# Side-chain substitutions in a nanobody against a bacterial PAS domain

## The target and its site

The target was a PAS domain-containing protein from the Roseobacteraceae, possibly a single domain of a longer chain. The binder was a nanobody of 113 residues.

Target sequence: MIENTDLIEMRDLGFPAPERAAAMMSCTRDCVKLLSPEGLITYMSHNGRCAMEIDDLGAIVGRRWSEVWPSESTPLIEGAVTAACDGKMAHFIAECPTARQRLARWDVTVIGIAGQDGRLDEIMAVSRETLDPCRPLTIT

Starting nanobody: QVQLQESGGGLVQAGGSLRLSCAASGNPRYLNLLGWYRQAPGKEREFVAAIARSGSANYADSVKGRFTISRDNAKNTVYLQMNSLKPEDTAVYYCASIVQGYWGQGTQVTVSS

A model of the two together, with the target as the first chain:
Amino acid sequence: MIENTDLIEMRDLGFPAPERAAAMMSCTRDCVKLLSPEGLITYMSHNGRCAMEIDDLGAIVGRRWSEVWPSESTPLIEGAVTAACDGKMAHFIAECPTARQRLARWDVTVIGIAGQDGRLDEIMAVSRETLDPCRPLTIT
Amino acid sequence: QVQLQESGGGLVQAGGSLRLSCAASGNPRYLNLLGWYRQAPGKEREFVAAIARSGSANYADSVKGRFTISRDNAKNTVYLQMNSLKPEDTAVYYCASIVQGYWGQGTQVTVSS
Repeated sequence: MIENTDLIEMRDLGFPAPERAAAMMSCTRDCVKLLSPEGLITYMSHNGRCAMEIDDLGAIVGRRWSEVWPSESTPLIEGAVTAACDGKMAHFIAECPTARQRLARWDVTVIGIAGQDGRLDEIMAVSRETLDPCRPLTIT
Repeated sequence: QVQLQESGGGLVQAGGSLRLSCAASGNPRYLNLLGWYRQAPGKEREFVAAIARSGSANYADSVKGRFTISRDNAKNTVYLQMNSLKPEDTAVYYCASIVQGYWGQGTQVTVSS
């Protein structure tokens, strides 16, 4: 029986009620990131870490998501975070190297996740490697 | 399952310094990403700084270069060294366990002109 790596790690990081999220993350090869409302990385799915060639989850927790991207992409990433905080969905396609410096292009969707009190608890970003042309930020 | 207790707030003149402390206790898994937020009267809570167990630190732009966050993992204590304080830094400062959303009671910092 193969244990769900995301479940083990999210429990170790103290996420409340991680079971459903971990199950969903295990069903996709897309990179699923969770961010604080300020845009700090709180989690990256196991399959996402494999795609990004990241060995150590601890090295990325607490980093600002925009700082993981090339500096010219900072307005794009911060715009997506702002849109998610405003209750909107953001999409873009942009290039970001993996941790081992392989250039890759990512189709990215960003949304906010409200808690039970209606306040923004976190942001989710889902990324899939793609050959599609780069696309500027679209907010819906 | 986690307790956060801030200390070190007070009244200080502009240009002065304060060091805030946050004693954290409880399950170590809840202490991986700790930070400071602040709330001034009539304003929304805002992020100040965060530090991971690895020592990786991040700051709000408004405090970069003036504030330093640090942690002592053996004592489970997080510090915020605040230098070159300005009246706009006046707020209640809260220690937070960021992933779990736990907050301390807060400590008042007042910067007089």

The site spanned three parts of the target: a helix and loop around Leu13, Gly14 and Phe15, a strand-and-loop surface bearing Glu38, Leu40 and Thr42, and a loop from Val61 to Arg64. The nanobody met it with all three CDR loops and with the framework residues Tyr37 and Phe47. Numbering is sequential along each chain and follows no antibody scheme.

Nothing here was measured: the structures were computed, and every effect on binding is a judgment drawn from how a model rated the predicted interface.

## Step 1: Arg29Gln

The predicted effect of Arg29Gln, in CDR1, was neutral. Arginine had hydrogen-bonded to the backbone of target Arg11 and rested against Gly14. Glutamine kept the bond and leaned on target Asp12 instead, suggesting that a flexible polar side chain could serve here without a charge. The starting design remained the best design so far.

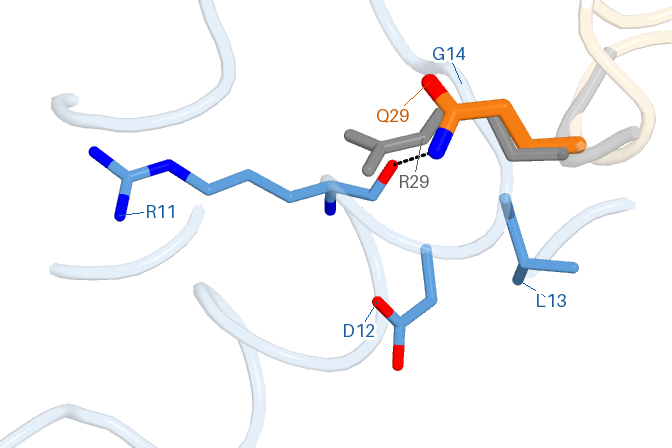
Arg29Gln beside target Arg11, Asp12, Leu13 and Gly14, with the old side chain in gray, the new one in orange and target residues in blue. Dashes in these pictures mark polar contacts in a single prediction; the discussion ignores those that don't recur across predictions.

## Step 2: Arg29Tyr

Arg29Tyr made the nanobody much less likely to bind, by the model. The complex could not be placed reliably, so no new contacts could be read. A rigid ring may be unable to reach the target backbone as arginine and glutamine had. Arg29 stayed.

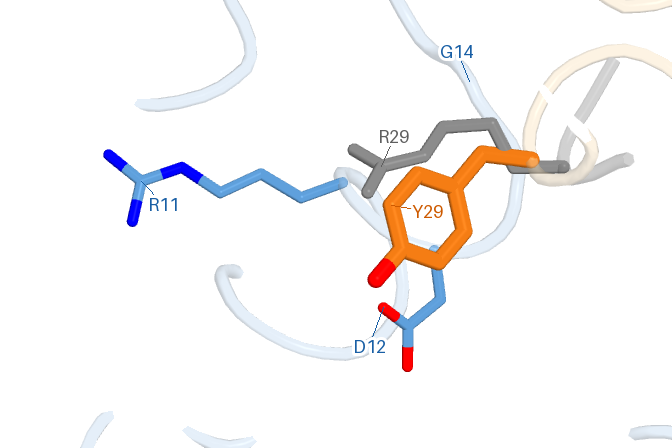
Arg29Tyr with target Arg11, Asp12 and Gly14.

## Step 3: Ser56Tyr and Asn58Phe

Together, Ser56Tyr and Asn58Phe in CDR2 had a strongly negative predicted effect. Ser56 had grazed target Arg63, and Asn58 had lain against Leu40. The variant gave no dependable binding geometry. The added rings may have crowded this face, but neither could be blamed alone, and both were dropped.

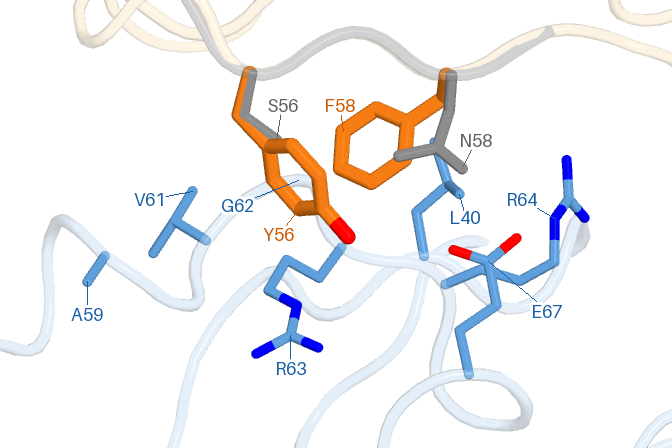
Asn58Phe and Ser56Tyr, overlaid on the earlier design's pose, with target Leu40, Val61, Gly62, Arg63 and Arg64.

## Step 4: Tyr59Glu and Gln100Val

With Tyr59Glu in CDR2 and Gln100Val in CDR3, binding became far less likely, by the model. Tyr59 had bonded through its backbone to target Arg64, and Gln100 to the backbone of target Leu13 and Gly14. Valine cannot form side-chain hydrogen bonds, which may have mattered, but the model settled on no trustworthy arrangement to confirm this. The pair was discarded.

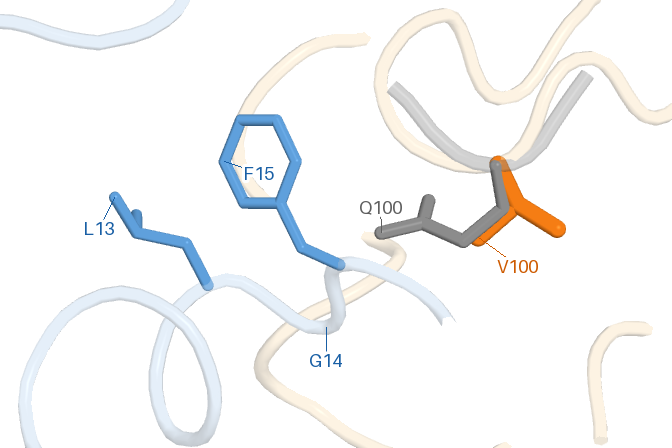
Gln100Val, overlaid on the earlier design's pose, with target Leu13, Gly14 and Phe15.

## Step 5: Ile98Val

Ile98Val, in CDR3, left predicted binding essentially unchanged. Both side chains only brushed target Ser36, so the missing methyl group probably had little to do at the interface. Ile98 was retained.

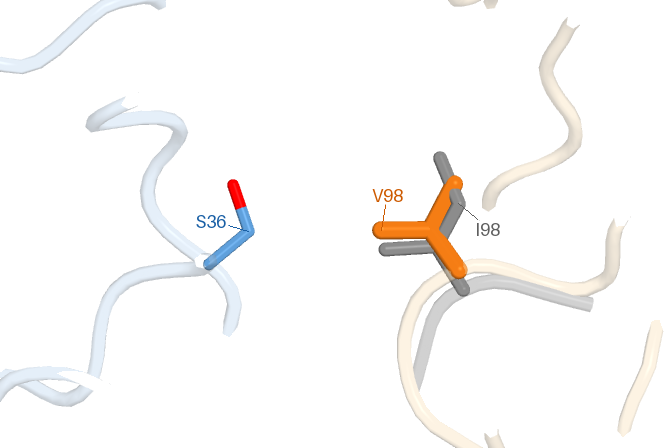
Ile98Val next to target Ser36.

## Step 6: Asn58Ser and Tyr59Phe

The predicted effect of Asn58Ser with Tyr59Phe was positive. Where asparagine had lain against target Leu40, serine hydrogen-bonded to the backbone of target Gly62 and Arg64. Phe59 preserved the bond to Arg64, which used the binder's main chain and needed no tyrosine hydroxyl.

Nearby, binder Ala52 met target Val61, binder Ser54 met target Gly58, and binder Asp61 formed a salt bridge with target Arg64, although Arg29 lost its bond to the target. A small polar residue may have let CDR2 settle closer, but the substitutions were not tested separately. Both entered the best design so far.

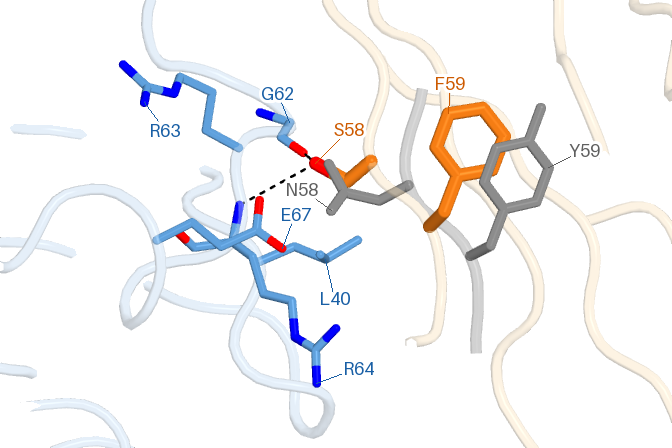
Asn58Ser and Tyr59Phe with target Leu40, Gly62, Arg63, Arg64 and Glu67.

## Step 7: Val99Ile

Val99Ile, in CDR3, made the design much more likely to bind, by the model. Valine had sat against target Phe15 and Thr42, and isoleucine reached Leu13 as well. Its extra carbon plausibly filled this largely nonpolar patch more completely. The gain came even though Ala52 and Ser54 lost their new contacts and Ser58 lost its bond to target Arg64. Ile99 was carried forward.

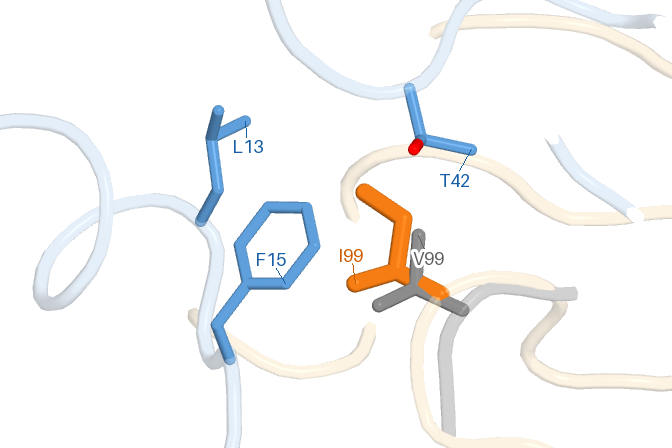
Val99Ile among target Leu13, Phe15 and Thr42.

## Step 8: Ala50Ile and Ser58Asp

Combining Ala50Ile and Ser58Asp in CDR2 had a large negative predicted effect. Ile50 pressed on target Leu40, which alanine had only skimmed. Asp58 exchanged serine's bond to target Gly62 for a salt bridge with Arg64, but also lay close to the negatively charged Glu67. Repulsion, the lost bond or the added bulk could each have outweighed the new contacts. Neither substitution was kept.

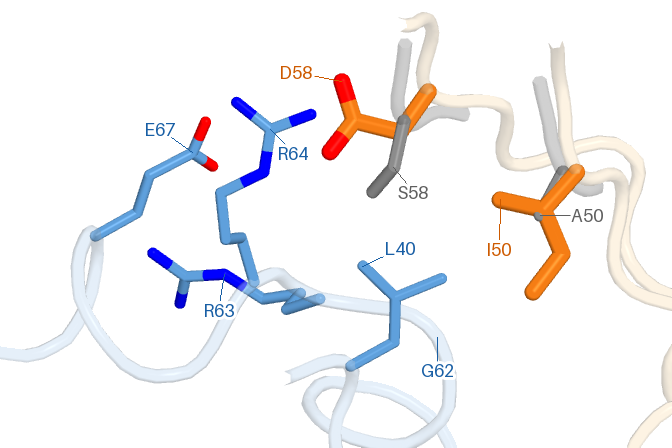
Ser58Asp and Ala50Ile with target Leu40, Gly62, Arg63, Arg64 and Glu67.

## Step 9: Ser58Gly

By the model, Ser58Gly left the nanobody far less likely to bind. The bond to target Gly62 disappeared, and the glycine made only glancing contact with the target's own Gly58. The nanobody shifted, and its Leu33 came away from Gly62. Small size alone was apparently insufficient, and the serine hydroxyl probably helped to locate CDR2. Ser58 remained.

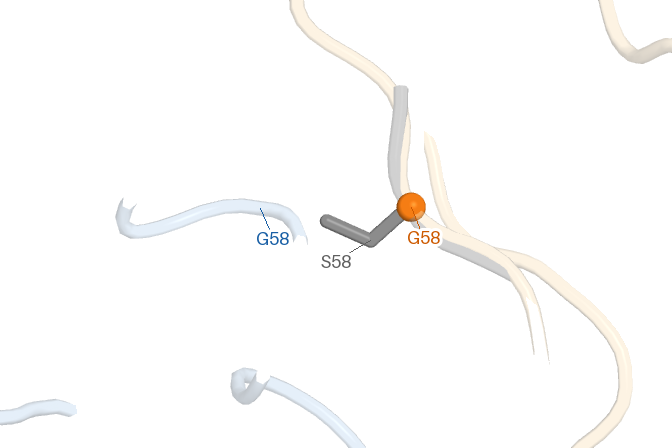
Ser58Gly near target Gly58, with the old binder overlaid on the new pose.

## Step 10: Gln100Pro

For Gln100Pro, the predicted effect was negative. Glutamine had hydrogen-bonded to the backbone of target Leu13 and Gly14, whereas proline, which has no hydrogen-bond donor, simply rested on Pro16. Binder Ile99 slipped from Leu13 toward Gly14, and binder Asp61 came near the like-charged target Glu78. Glutamine may therefore have both bound the target and positioned its neighbor. It was kept.

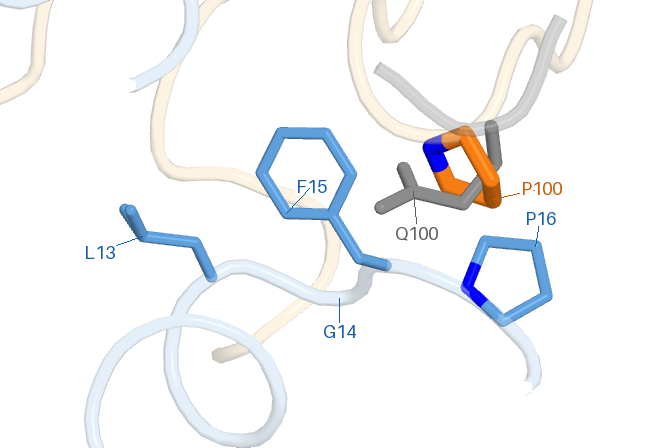
Gln100Pro with target Leu13, Gly14, Phe15 and Pro16.

## Step 11: Arg29Lys and Ile99Leu

Arg29Lys with Ile99Leu was much less likely to bind, by the model. Lysine kept arginine's contact with target Asp12 but not with Gly14, and binder Gln100 lost its bond to Gly14. Leucine touched the same target residues as isoleucine: Leu13, Phe15 and Thr42. These modest differences did not readily explain so large a drop. Both substitutions were set aside.

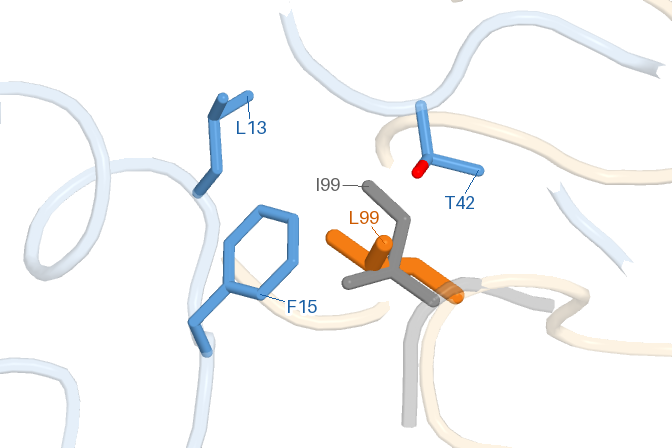
Ile99Leu against target Leu13, Phe15 and Thr42.

## Step 12: Arg53Lys and Ile99Val

The predicted effect of Arg53Lys and Ile99Val was sharply negative. Neither residue at CDR2 position 53 held a lasting contact with the target. Valine again fell short of target Leu13, while binder Ala52 regained target Val61 and binder Asp61 approached target Glu78. Given step 7, the shorter side chain at 99 was the likelier cause, though lysine may have contributed. The best design so far stood.

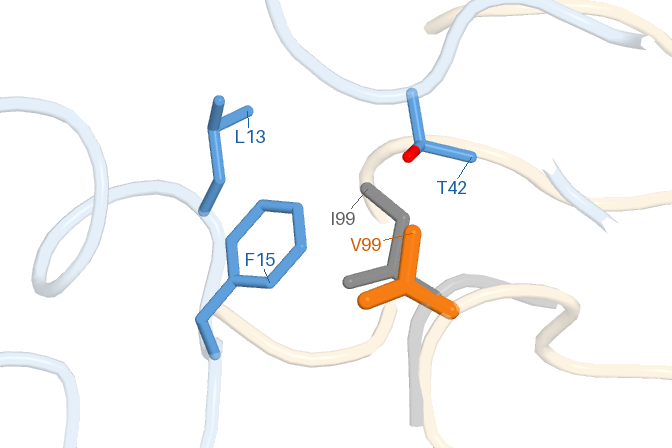
Ile99Val with target Leu13, Phe15 and Thr42.

## Step 13: Ser58Leu and Ile98Ser

Ser58Leu and Ile98Ser together made binding far less likely, by the model. Ser58 had bonded to target Gly62, and Ile98 had lightly contacted Ser36, Glu38 and Leu40. The variant's placement was too uncertain to interpret. Leucine lacks serine's hydroxyl, and serine at 98 might have weakened support for CDR3, but these explanations could not be separated. Neither change was adopted.

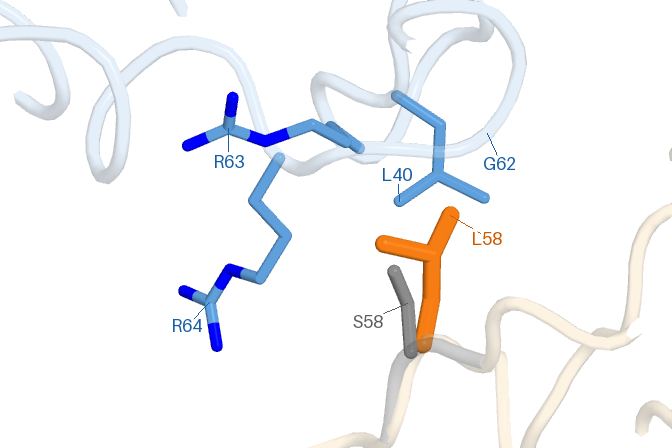
Ser58Leu, overlaid on the earlier design's pose, with target Leu40, Gly62, Arg63 and Arg64.

## Step 14: Arg29Tyr

Arg29Tyr, now made on the design carrying Ser58, Phe59 and Ile99, had a strongly negative predicted effect. Arginine had lain along target Asp12 and Gly14. Tyrosine sat against Pro16 instead, and the nanobody moved on the target. As in step 2, the ring seemed a poor replacement for a flexible polar chain, and Arg29 stayed.

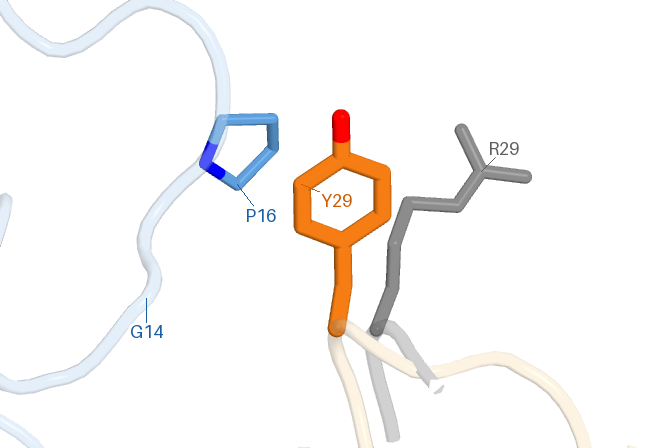
Arg29Tyr with target Gly14 and Pro16, the old binder overlaid on the new pose.

## Step 15: Ala52Leu

With Ala52Leu in CDR2, the design was much less likely to bind, by the model. Alanine had just reached target Val61, while leucine met target Gly58 in a displaced complex. Binder Leu33 moved from target Gly62 to Val61. Framework Tyr37 abandoned target Glu38, including their hydrogen bond, for Leu40 and the backbone of Gly62. The larger side chain probably could not fit without dislodging the nanobody. Ala52 was retained.

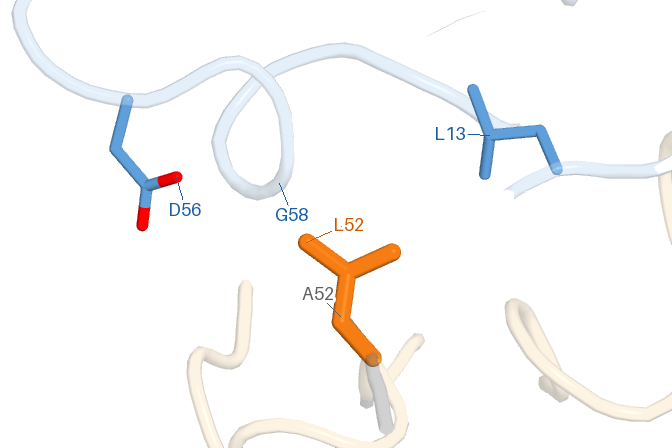
Ala52Leu with target Leu13, Asp56 and Gly58, the old binder overlaid on the new pose.

## Step 16: Tyr30Gly and Ser56Asn

Tyr30Gly in CDR1 and Ser56Asn in CDR2 had a positive predicted effect. Tyr30 had covered target Gly14, whereas glycine only skirted Asp12, Leu13 and Gly14. Ser56 had grazed target Arg63. Asparagine lay against it and hydrogen-bonded to the backbone of target Gly58, Ala59 and Val61.

An amide can both donate and accept hydrogen bonds, which suits exposed backbone, though the gain belonged to the pair. It came despite the loss of binder Asn32's bond to target Asp12 and binder Asp61's salt bridge with target Arg64. Both substitutions were kept.

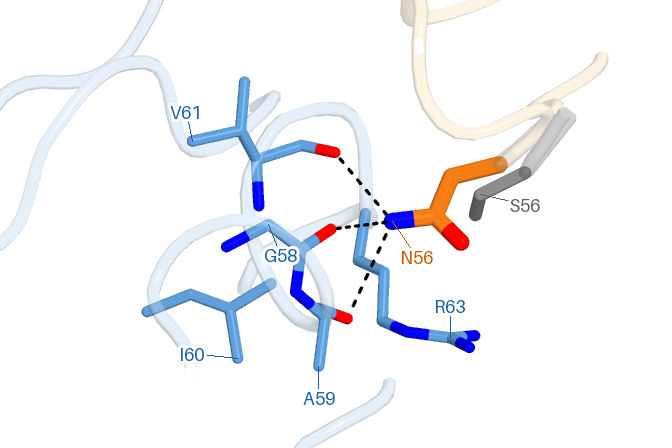
Ser56Asn with target Gly58, Ala59, Ile60, Val61 and Arg63.

## The final design

The best design overall carried Tyr30Gly, Ser56Asn, Asn58Ser, Tyr59Phe and Val99Ile. By the model, it was far more likely to bind than the starting nanobody, and its interface was predicted with confidence.

Final sequence: QVQLQESGGGLVQAGGSLRLSCAASGNPRGLNLLGWYRQAPGKEREFVAAIARSGNASFADSVKGRFTISRDNAKNTVYLQMNSLKPEDTAVYYCASIIQGYWGQGTQVTVSS

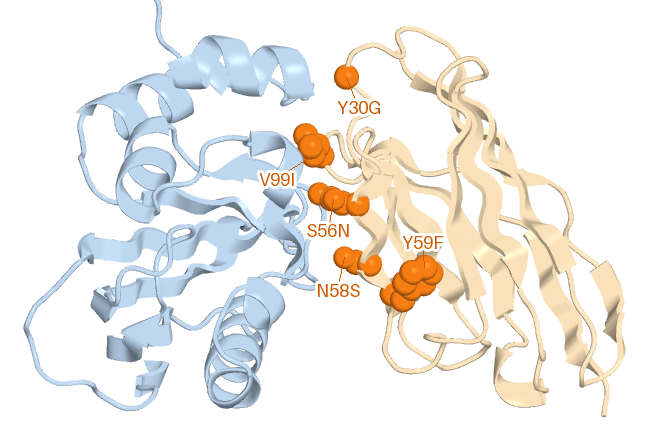
The whole final complex, with the target in pale blue, the binder in pale orange and side chains that differ from the start as orange spheres.

## What this target wants from a binder

The predictions favored a nonpolar side chain that filled the patch formed by target Leu13, Phe15 and Thr42. Isoleucine at binder position 99 was the clearest single improvement, with glutamine beside it at 100, next to target Gly14.

Along the target stretch from Gly58 to Arg64, they favored compact polar residues that could bond to backbone: serine at binder 58 and, on evidence from a paired change, asparagine at 56. Position 52 did better small. Position 29 suited a flexible polar residue, and its arginine ended in a salt bridge with target Asp12. Framework Tyr37 and Phe47, never varied, held target Glu38 and Leu40 in the final model.

The predictions argued against tyrosine at binder 29, leucine at 52, glycine at 58 and proline at 100. Bulky or acidic residues at 58, aromatic bulk at 56 and leucine at 99 were also suspect, although each was tried only alongside another substitution.